# Side-chain swaps in a minibinder against an SbtR-like C-terminal domain

The target was the transcriptional regulator SbtR-like C-terminal domain-containing protein from the Terrabacteria group.

Target sequence: MLIASEGLPHAALARWVDFFVDFLVTKHGLAEVSPSNDPAFKSLHSYFLDRLVPICAQLLEAAASAGEILPDTDPTELLRGIGNLCIGAENNPRYNARRMVRLLIAGLSRQ

Starting binder: SIEEKKEVLLKLIKFAEKFIKMAGLDDEEIRKALEELLELVEEGELTEEEIEELIEKVQKFLFKIIDKIADKLQKIAESL

Folding the sequences together gives this model.
């Protein structure tokens, strides 16, 4: 049993995602001035996502096994969704991507 | 095309500069090397082949940066 305490696996996921958002906001700020479809950038993005999916899957499985979230959350879809929520955050003071991501993670709670 | 590749290379170098601290690779020699490379690309007369070779080398360095960042994310997950 990797994580057993009530509330710990979901909180662990939330903290992990906060660090991931820090990276994404920094990355997207740079990407606004670059061709995002260039093969060099696409391969870096794909590589990073491939490295993170197993980690995210472990956190999701721990939270689901503890009964805190629904068991059918796909880690690839979640990471892509988080990435999409972070688009445009650096240049729009009226848009709080981190708040939106936190709402998404809170919304995974069983209800 | 050569101008487009030069722009891609410049952005890759700037991306590396932004993330070396997050990766735990920030030291004076690496920062100086990246700054000198930026200067070479901006002011140098590079052939298309030279630009393509530099893109590959910086991209390989960026994969190392990504590996280090992913390792930190793995450690965060393991500590929770």
């Amino acid at each position: 049993m990797l994580i057993a305490s009530e509330g710990l696996p979901h909180a662990a996921l939330a903290r992990w995602v906060d660090f991931f958002v820090d990276f994404l906001v920094t990355k997207h700020g740079l990407a606004e001035v670059s061709p995002s479809n260039d093969p060099a950038f696409k391969s870096l993005h794909s590589y990073f996502l491939d490295r993170l999916v197993p980690i995210c899957a472990q956190l999701l499985e721990a939270a689901a096994s503890a009964g805190e979230i629904l068991p059918d959350t796909d880690p690839t879809e979640l990471l892509r969704g988080i990435g999409n929520l972070c688009i445009g955050a650096e240049n729009n003071p009226r848009y709080n991507a981190r708040r939106m991501v936190r709402l998404l993670i809170a919304g995974l709670s069983r209800q | 095309s050569i101008e487009e590749k030069k722009e891609v290379l410049l952005k890759l170098i700037k991306f590396a500069e932004k993330f070396i601290k997050m990766a735990g690779l920030d030291d004076e020699e690496i920062r100086k090397a990246l700054e000198e490379l930026l200067e070479l690309v901006e002011e140098g007369e590079l052939t298309e082949e030279e630009i393509e070779e530099l893109i590959e080398k910086v991209q390989k360095f960026l994969f190392k940066i990504i590996d280090k960042i992913a390792d930190k994310l793995q450690k965060i997950a393991e500590s929770l």

All structures and binding effects here were predicted by computation, not measured in a lab.

## Helix 3 and the helix 1 phenylalanine

The first variant swapped binder Phe63 to Ile, Asp67 to Glu and Leu73 to Val. On the target, Phe63 had touched Leu44 and Tyr47, Asp67 had bonded to Tyr47 and Arg51, and Leu73 had nestled among Trp16, Phe19, Phe20 and Leu52. Assuming the binder acquired all three, the complex was predicted to be far less stable. No reliable binding mode emerged. Shrinking two hydrophobic residues may have left gaps, but no swap could be blamed individually.

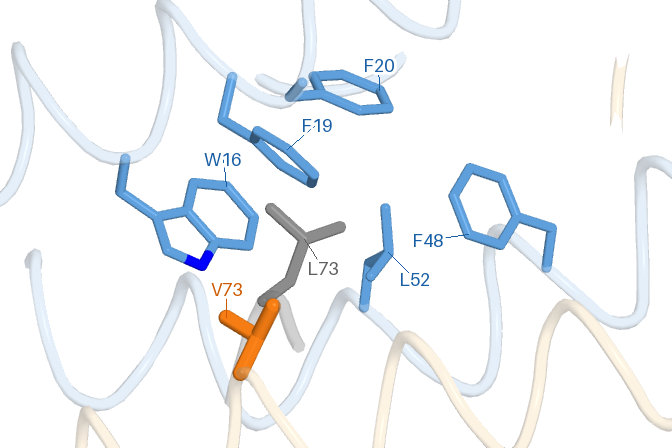
Leu73 to Val, overlaid on the earlier pose near target Trp16, Phe19, Phe20 and Leu52, with the old side chain gray, the new one orange and target residues blue. Each close-up shows one of several predicted models, with close polar atoms joined by dashes; some don't hold up in repeat predictions, and the text doesn't count them.

Next came Phe15 to Gln and Gln74 to Arg, replacing residues that lay against target Leu30 and Phe41, and target Ile55, respectively. Introduced into the starting binder, the pair left predicted affinity about the same. Gln15 kept Leu30 but lost Phe41, while Arg74 still reached Ile55. Both have carbon stems that could plausibly preserve some packing.

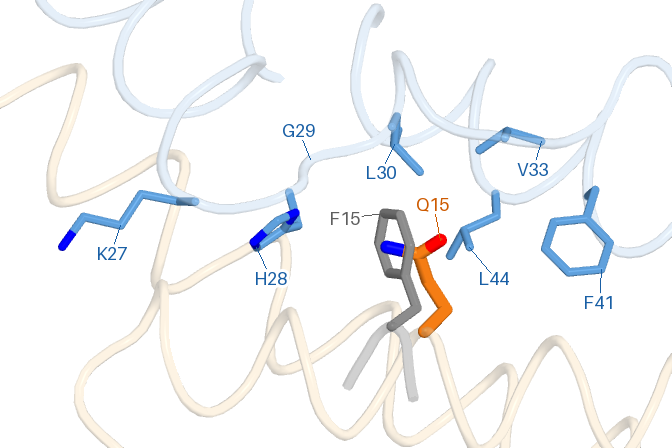
Phe15 to Gln, with target Leu30, Val33, Phe41 and Leu44.

Another variant combined Phe15 to Met, Ile55 to Phe, Ala70 to Trp and Ile76 to Trp. Besides Phe15's contacts, this put at stake Ala70's with target Arg51 and Ile76's with target Trp16 and Phe19; the binder's own Ile55 had no regular partner. Following these swaps, modelled binding was severely impaired. The binder found no dependable placement, perhaps because two tryptophans were too bulky for the helix 3 face.

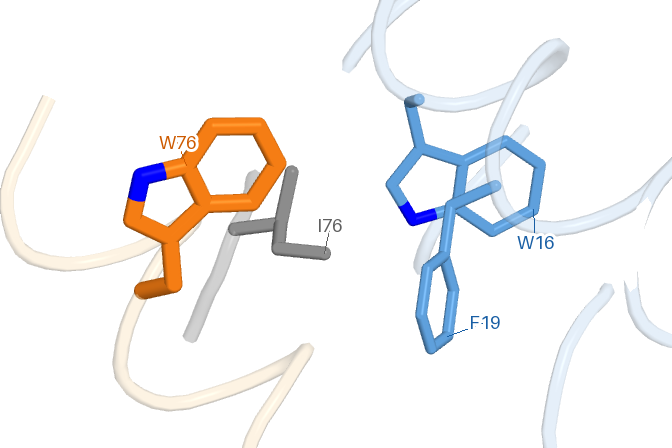
Ile76 to Trp, overlaid on the earlier pose beside target Trp16 and Phe19.

Phe15 to Met was also tried with Asp67 to Gln and Gln74 to Lys, altering the residues facing target Leu30 and Phe41, Tyr47 and Arg51, and Ile55. With these in place, the complex was expected to be much less stable. Again the pose was too uncertain to interpret. Losing Asp67's negative charge while adding a lysine near target Arg51 may have hurt, as may the methionine. The starting design remained the incumbent, the best so far.

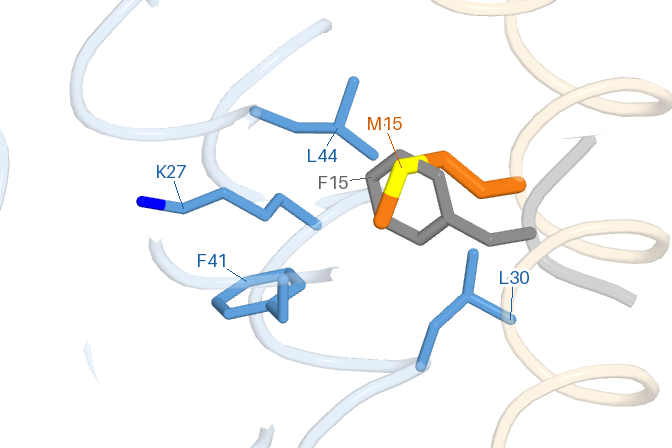
Phe15 to Met, with target Lys27, Leu30, Phe41 and Leu44.

## The aromatic pocket and the neighboring loop

Lys18 to Ser was paired with Leu73 to Phe. Lys18 had made no lasting target contact, whereas Leu73 occupied the pocket at target Trp16, Phe19, Phe20 and Leu52. Together, the swaps gave an improved predicted affinity, and this variant became the incumbent. Ser18 hydrogen-bonded to target His28. Phe73 kept the pocket contacts, including a backbone hydrogen bond to Trp16, and added target Phe23. A larger ring probably filled this aromatic pocket better, although the serine may have shared the credit.

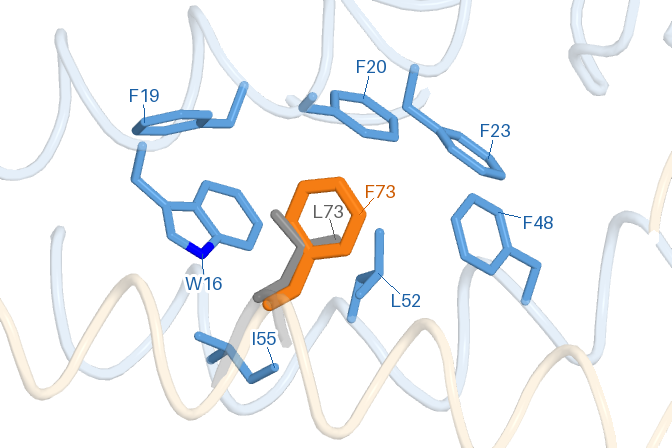
Leu73 to Phe, among target Trp16, Phe19, Phe20, Phe23, Phe48 and Leu52.

The next swaps were Lys11 to Arg, at a residue resting on target Phe41, and Met22 to Lys, at one touching target Phe23, His28 and Gly29. Following them, the complex showed essentially unchanged predicted binding, so neither was kept. Arg11 stayed on Phe41, and Lys22 met Phe23 and Thr26. Long, flexible side chains seemed able to stand in for one another here.

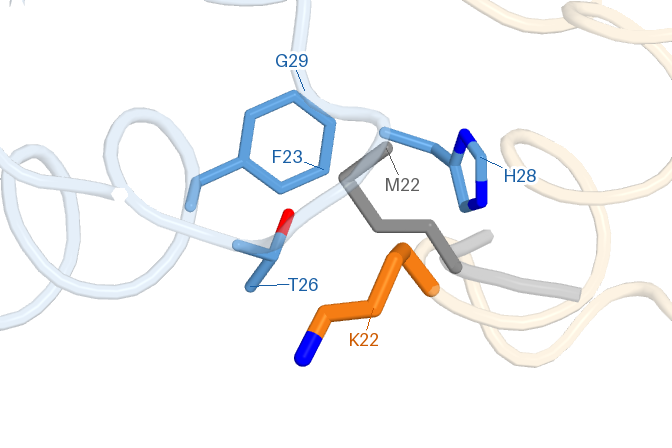
Met22 to Lys, with target Phe23, Thr26, His28 and Gly29.

## The Phe41 and Leu44 patch and the interface ends

One variant took Phe15 to Leu, Gln59 to Ser and Leu62 to Tyr. Phe15 had covered target Leu30, Val33 and Phe41, Gln59 had hydrogen-bonded to the backbone of target Ala40, and Leu62 had touched target Leu44. Assuming these swaps, the modelled complex was less stable. Leu15 lost Val33 and Ser59 only grazed Ala40, though Tyr62 added Phe41. The shorter reach at 15 and 59 may have outweighed that gain.

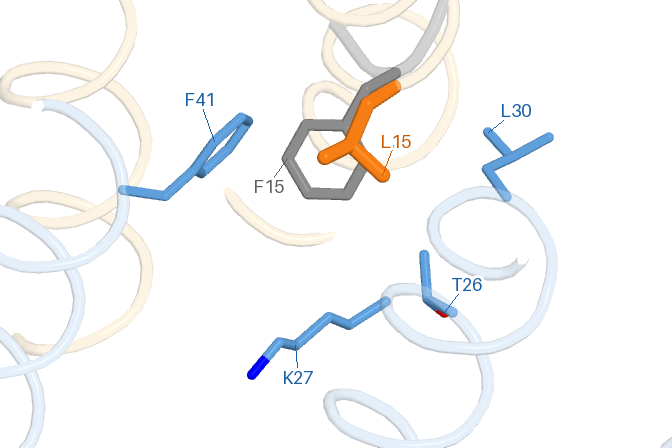
Phe15 to Leu, with the old binder overlaid on the new pose near target Lys27, Leu30 and Phe41.

Val8 to Asn and Leu80 to Phe changed opposite ends of the interface, where Val8 met target Asp38 and Leu80 met target Ala12, Arg15 and Trp16. Introduced into the incumbent, they roughly conserved computed affinity and were not retained. Asn8 moved to Ala40, and Phe80 kept Ala12 and Arg15 but lost Trp16. These edge positions appeared forgiving.

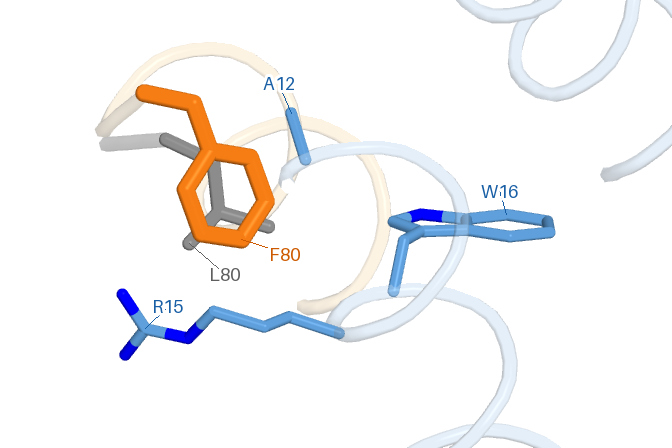
Leu80 to Phe, beside target Ala12, Arg15 and Trp16.

## Around target Phe19 and Phe23

Lys11 to Arg returned alongside Met22 to Phe and Ile76 to Val. The old residues had touched target Phe41; Phe23, His28 and Gly29; and Trp16 and Phe19, in that order. Following the three swaps, predicted binding improved, and all were carried forward. Phe22 lay against target Phe19, Phe23 and Lys27, while Arg11 and Val76 kept their predecessors' partners. Ring-to-ring packing at 22 was the likeliest reason, though that swap was never tested alone.

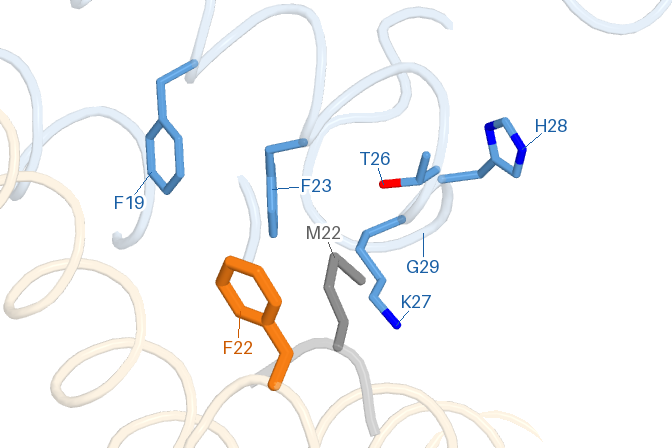
Met22 to Phe, with target Phe19, Phe23 and Lys27.

Then came Phe73 to Tyr and Ala77 to Asp. Phe73 had been deep in the aromatic pocket, and Ala77 had just brushed target Trp16, Ile55 and Leu59. With both swaps, the complex was predicted to be far less stable. The binder shifted, and Tyr73 lost target Phe20, Phe23, Phe48 and Leu52 along with the backbone hydrogen bond. Asp77 found no partner. A hydroxyl and a carboxylate are both costly to strip of water, so either could have clashed with these greasy surroundings.

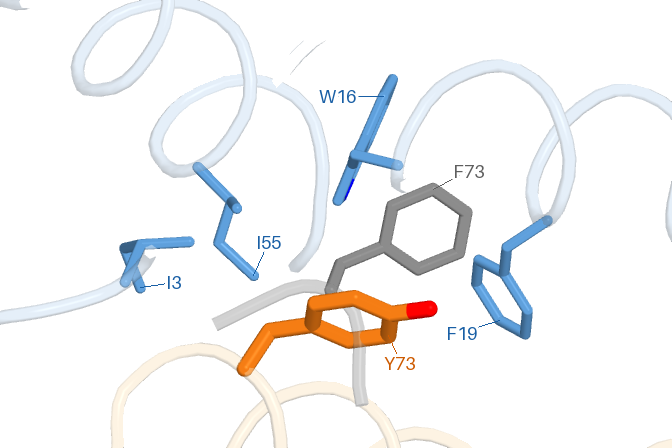
Phe73 to Tyr, with the old binder overlaid on the new pose near target Trp16, Phe19 and Ile55.

The following variant combined Phe19 to Tyr, Phe63 to Arg, Ala70 to Val and Glu78 to Asn. Binder Phe19 had touched target Phe23, Lys27, Gly29 and Leu30. Phe63 had met target Leu44 and Tyr47, Ala70 had met target Arg51, and Glu78 had been free of the target. Introduced together, they improved predicted affinity and made a new incumbent.

Tyr19 hydrogen-bonded to the backbone of target Lys27, Val70 added target Phe48, Arg63 kept only Tyr47, and Asn78 stayed free. The new bond and fuller packing may explain the gain. It came even though binder Asp67 and Asp71 lost their salt bridges to target Arg51, so those were apparently dispensable.

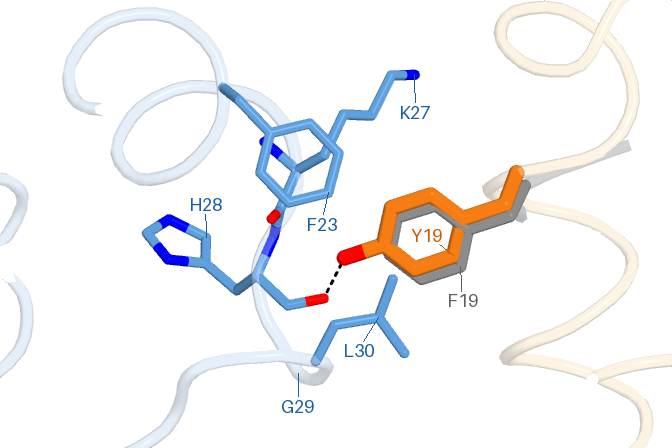
Phe19 to Tyr, with target Phe23, Lys27, Gly29 and Leu30.

## The target helix from Ala40 to Arg51

Arg11 to His, Leu12 to Phe, Leu62 to Phe and Lys72 to Tyr came as a set. Arg11 and Leu12 had flanked target Phe41, Leu62 had touched target Leu44, and Lys72 had leaned on target Phe19. Following the swaps, modelled binding was greatly impaired. His11 lost contact and Tyr72 only skimmed Phe19, while Phe12 spread across Ala40, Phe41 and Leu44, and Phe62 stayed on Leu44. Crowding by rigid rings was possible, but the contacts did not account for so large a drop.

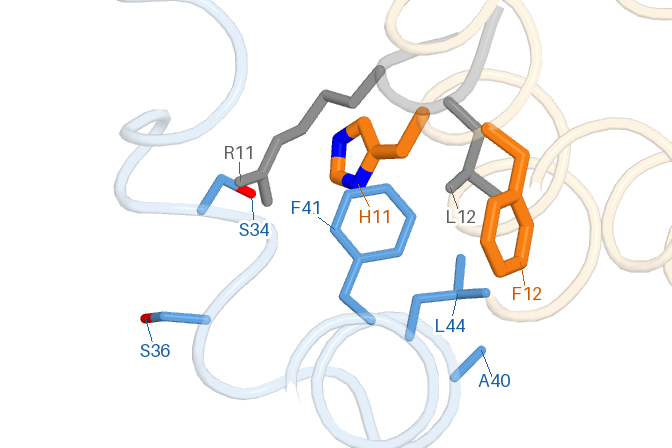
Leu12 to Phe and Arg11 to His, near target Ala40, Phe41 and Leu44.

Another variant carried Ile66 to Asn, Lys72 to Arg and Ala77 to Asp. Ile66 had bridged target Leu30, Leu44, Tyr47 and Phe48, with Lys72 on target Phe19 and Ala77 on target Leu59. Assuming the binder acquired these, the expected stability of the complex fell sharply. Asn66 held only Phe48, Arg72 kept Phe19, and Asp77 hardly reached the target. A polar amide in the hydrophobic center was a likely cause, but Asp77 had now appeared in two large losses and was suspect too.

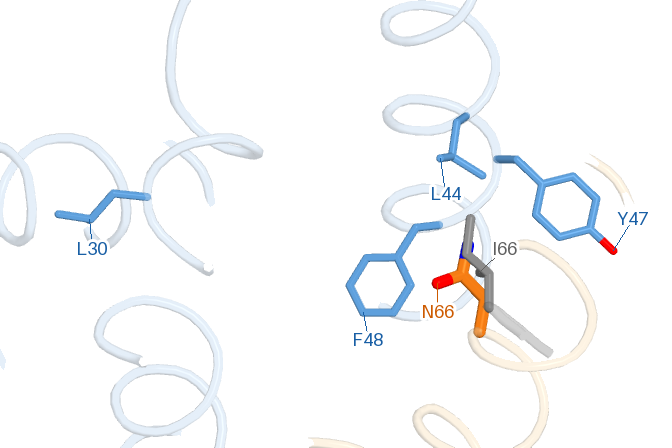
Ile66 to Asn, among target Leu30, Leu44, Tyr47 and Phe48.

Next were Ser18 to Tyr, Leu62 to Val and Arg63 to His. Ser18 no longer had a consistent partner, while Leu62 touched target Leu44 and Arg63 touched target Tyr47. Introduced into the incumbent, the swaps compromised predicted affinity. Tyr18 made only glancing contact with target Thr26, Lys27 and His28, Val62 kept Leu44, and His63 met both Leu44 and Tyr47. These contacts offered no clear explanation.

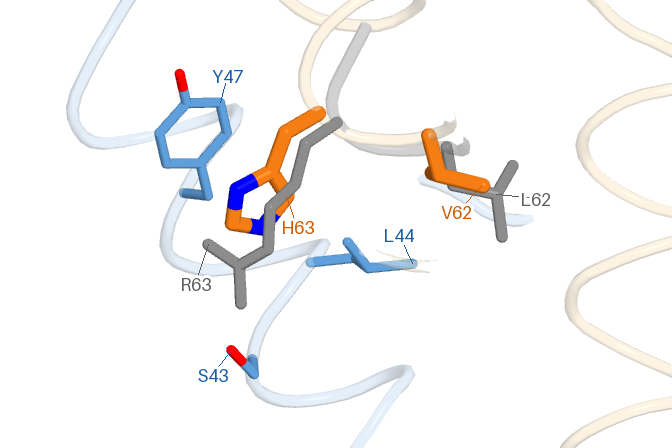
Arg63 to His and Leu62 to Val, with target Ser43, Leu44 and Tyr47.

Arg11 to Tyr, Gln59 to Leu, Leu62 to Lys and Gln74 to Glu replaced residues that had engaged target Phe41, Ala40, Leu44 and Ile55, respectively. Following this set, computed binding was much weaker. Tyr11 added target Leu30 and Pro35, and Glu74 formed a salt bridge with target Arg51. However, Leu59 could not make the hydrogen bond to Ala40, Lys62 brought a charge to Leu44, and binder Phe15 lost target Phe41. Disturbing this patch probably cost more than the new contacts returned.

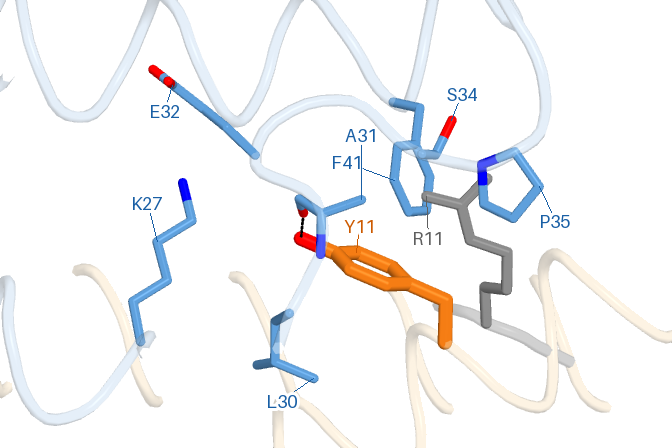
Arg11 to Tyr, with target Leu30, Pro35 and Phe41.

Val8 to Ser, Leu62 to Val and Val70 to Thr altered the residues against target Asp38, Leu44, and Phe48 and Arg51. With these aboard, the complex was predicted to be about as stable as before, and the incumbent stayed. Ser8 hydrogen-bonded to Asp38, and Thr70 to Arg51 while keeping valine's packing, as its similar shape would suggest. The new bonds may merely have replaced bonds to water. Val62 held Leu44, making it a less likely culprit for the earlier loss alongside Tyr18 and His63.

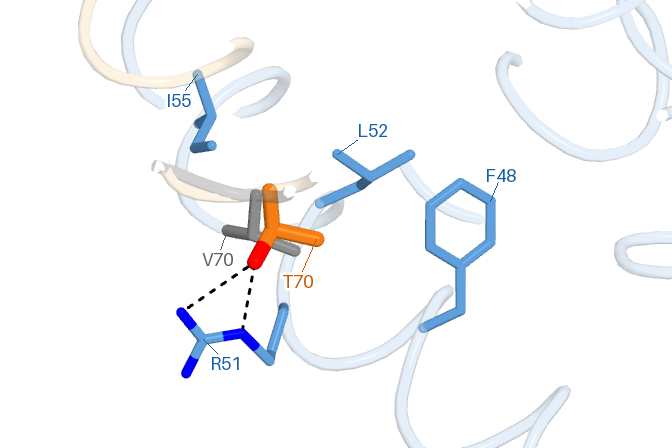
Val70 to Thr, with target Phe48, Arg51, Leu52 and Ile55.

## The target loop from Gly29 to Asp38

Val8 to Ala and Phe15 to Asn trimmed residues that had touched target Asp38, and target Gly29, Leu30 and Phe41. Introduced into the binder, they lowered predicted affinity. Ala8 scarcely reached the target, and Asn15 kept only Phe41. Since position 8 had tolerated other swaps, Asn15 was the likelier cause. Unlike the longer glutamine tolerated earlier, it did not reach Leu30.

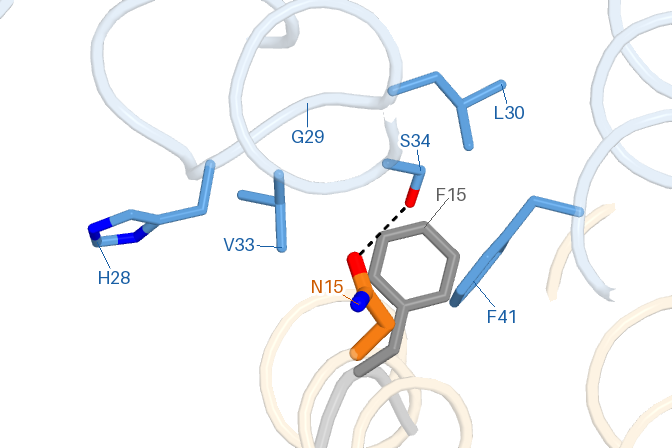
Phe15 to Asn, near target Gly29, Leu30 and Phe41.

## What the target wants from a binder

The best design overall carried Lys11 to Arg, Lys18 to Ser, Phe19 to Tyr, Met22 to Phe, Phe63 to Arg, Ala70 to Val, Leu73 to Phe, Ile76 to Val and Glu78 to Asn. It was predicted to bind far better than the start, with a confidently modelled interface.

Final binder: SIEEKKEVLLRLIKFAESYIKFAGLDDEEIRKALEELLELVEEGELTEEEIEELIEKVQKFLRKIIDKIVDKFQKVANSL

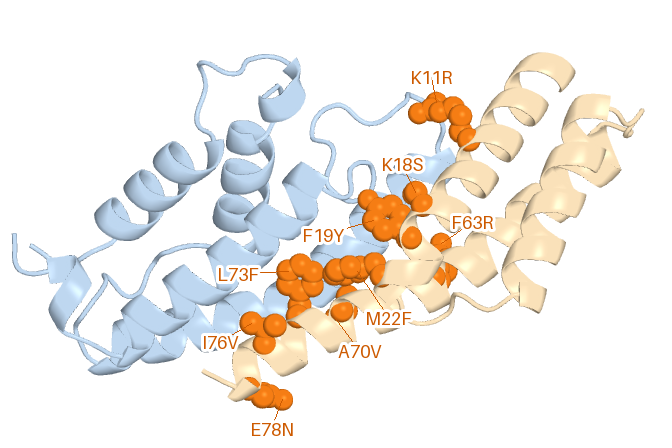
The final complex, with the target pale blue, the binder pale orange and side chains that differ from the start as orange spheres.

The predictions favored a hydrophobic core on binder helix 3: Phe73 in the pocket lined by target Trp16, Phe19, Phe20, Phe23 and Leu52, and Ile66 across target Leu30, Leu44, Tyr47 and Phe48. Compact side chains suited binder positions 62, 70, 76 and 77. On helix 1, they favored Phe15 against target Leu30 and Phe41, with Tyr19 and Phe22 around target Phe23 and Lys27.

The best design also held hydrogen bonds from binder Gln59 and Tyr19 to the target backbone, and from Asp67 to target Tyr47. Salt bridges to target Arg51 looked optional, and binder positions 8 and 80 allowed some latitude.

Because swaps always came in groups, the warnings are inferences. The predictions disfavored polar groups at binder positions 66, 73 and 77, tryptophans at 70 and 76, rings or charge at 62, and giving up Gln59, Asp67 or the Phe15 ring, for which only glutamine proved a passable substitute.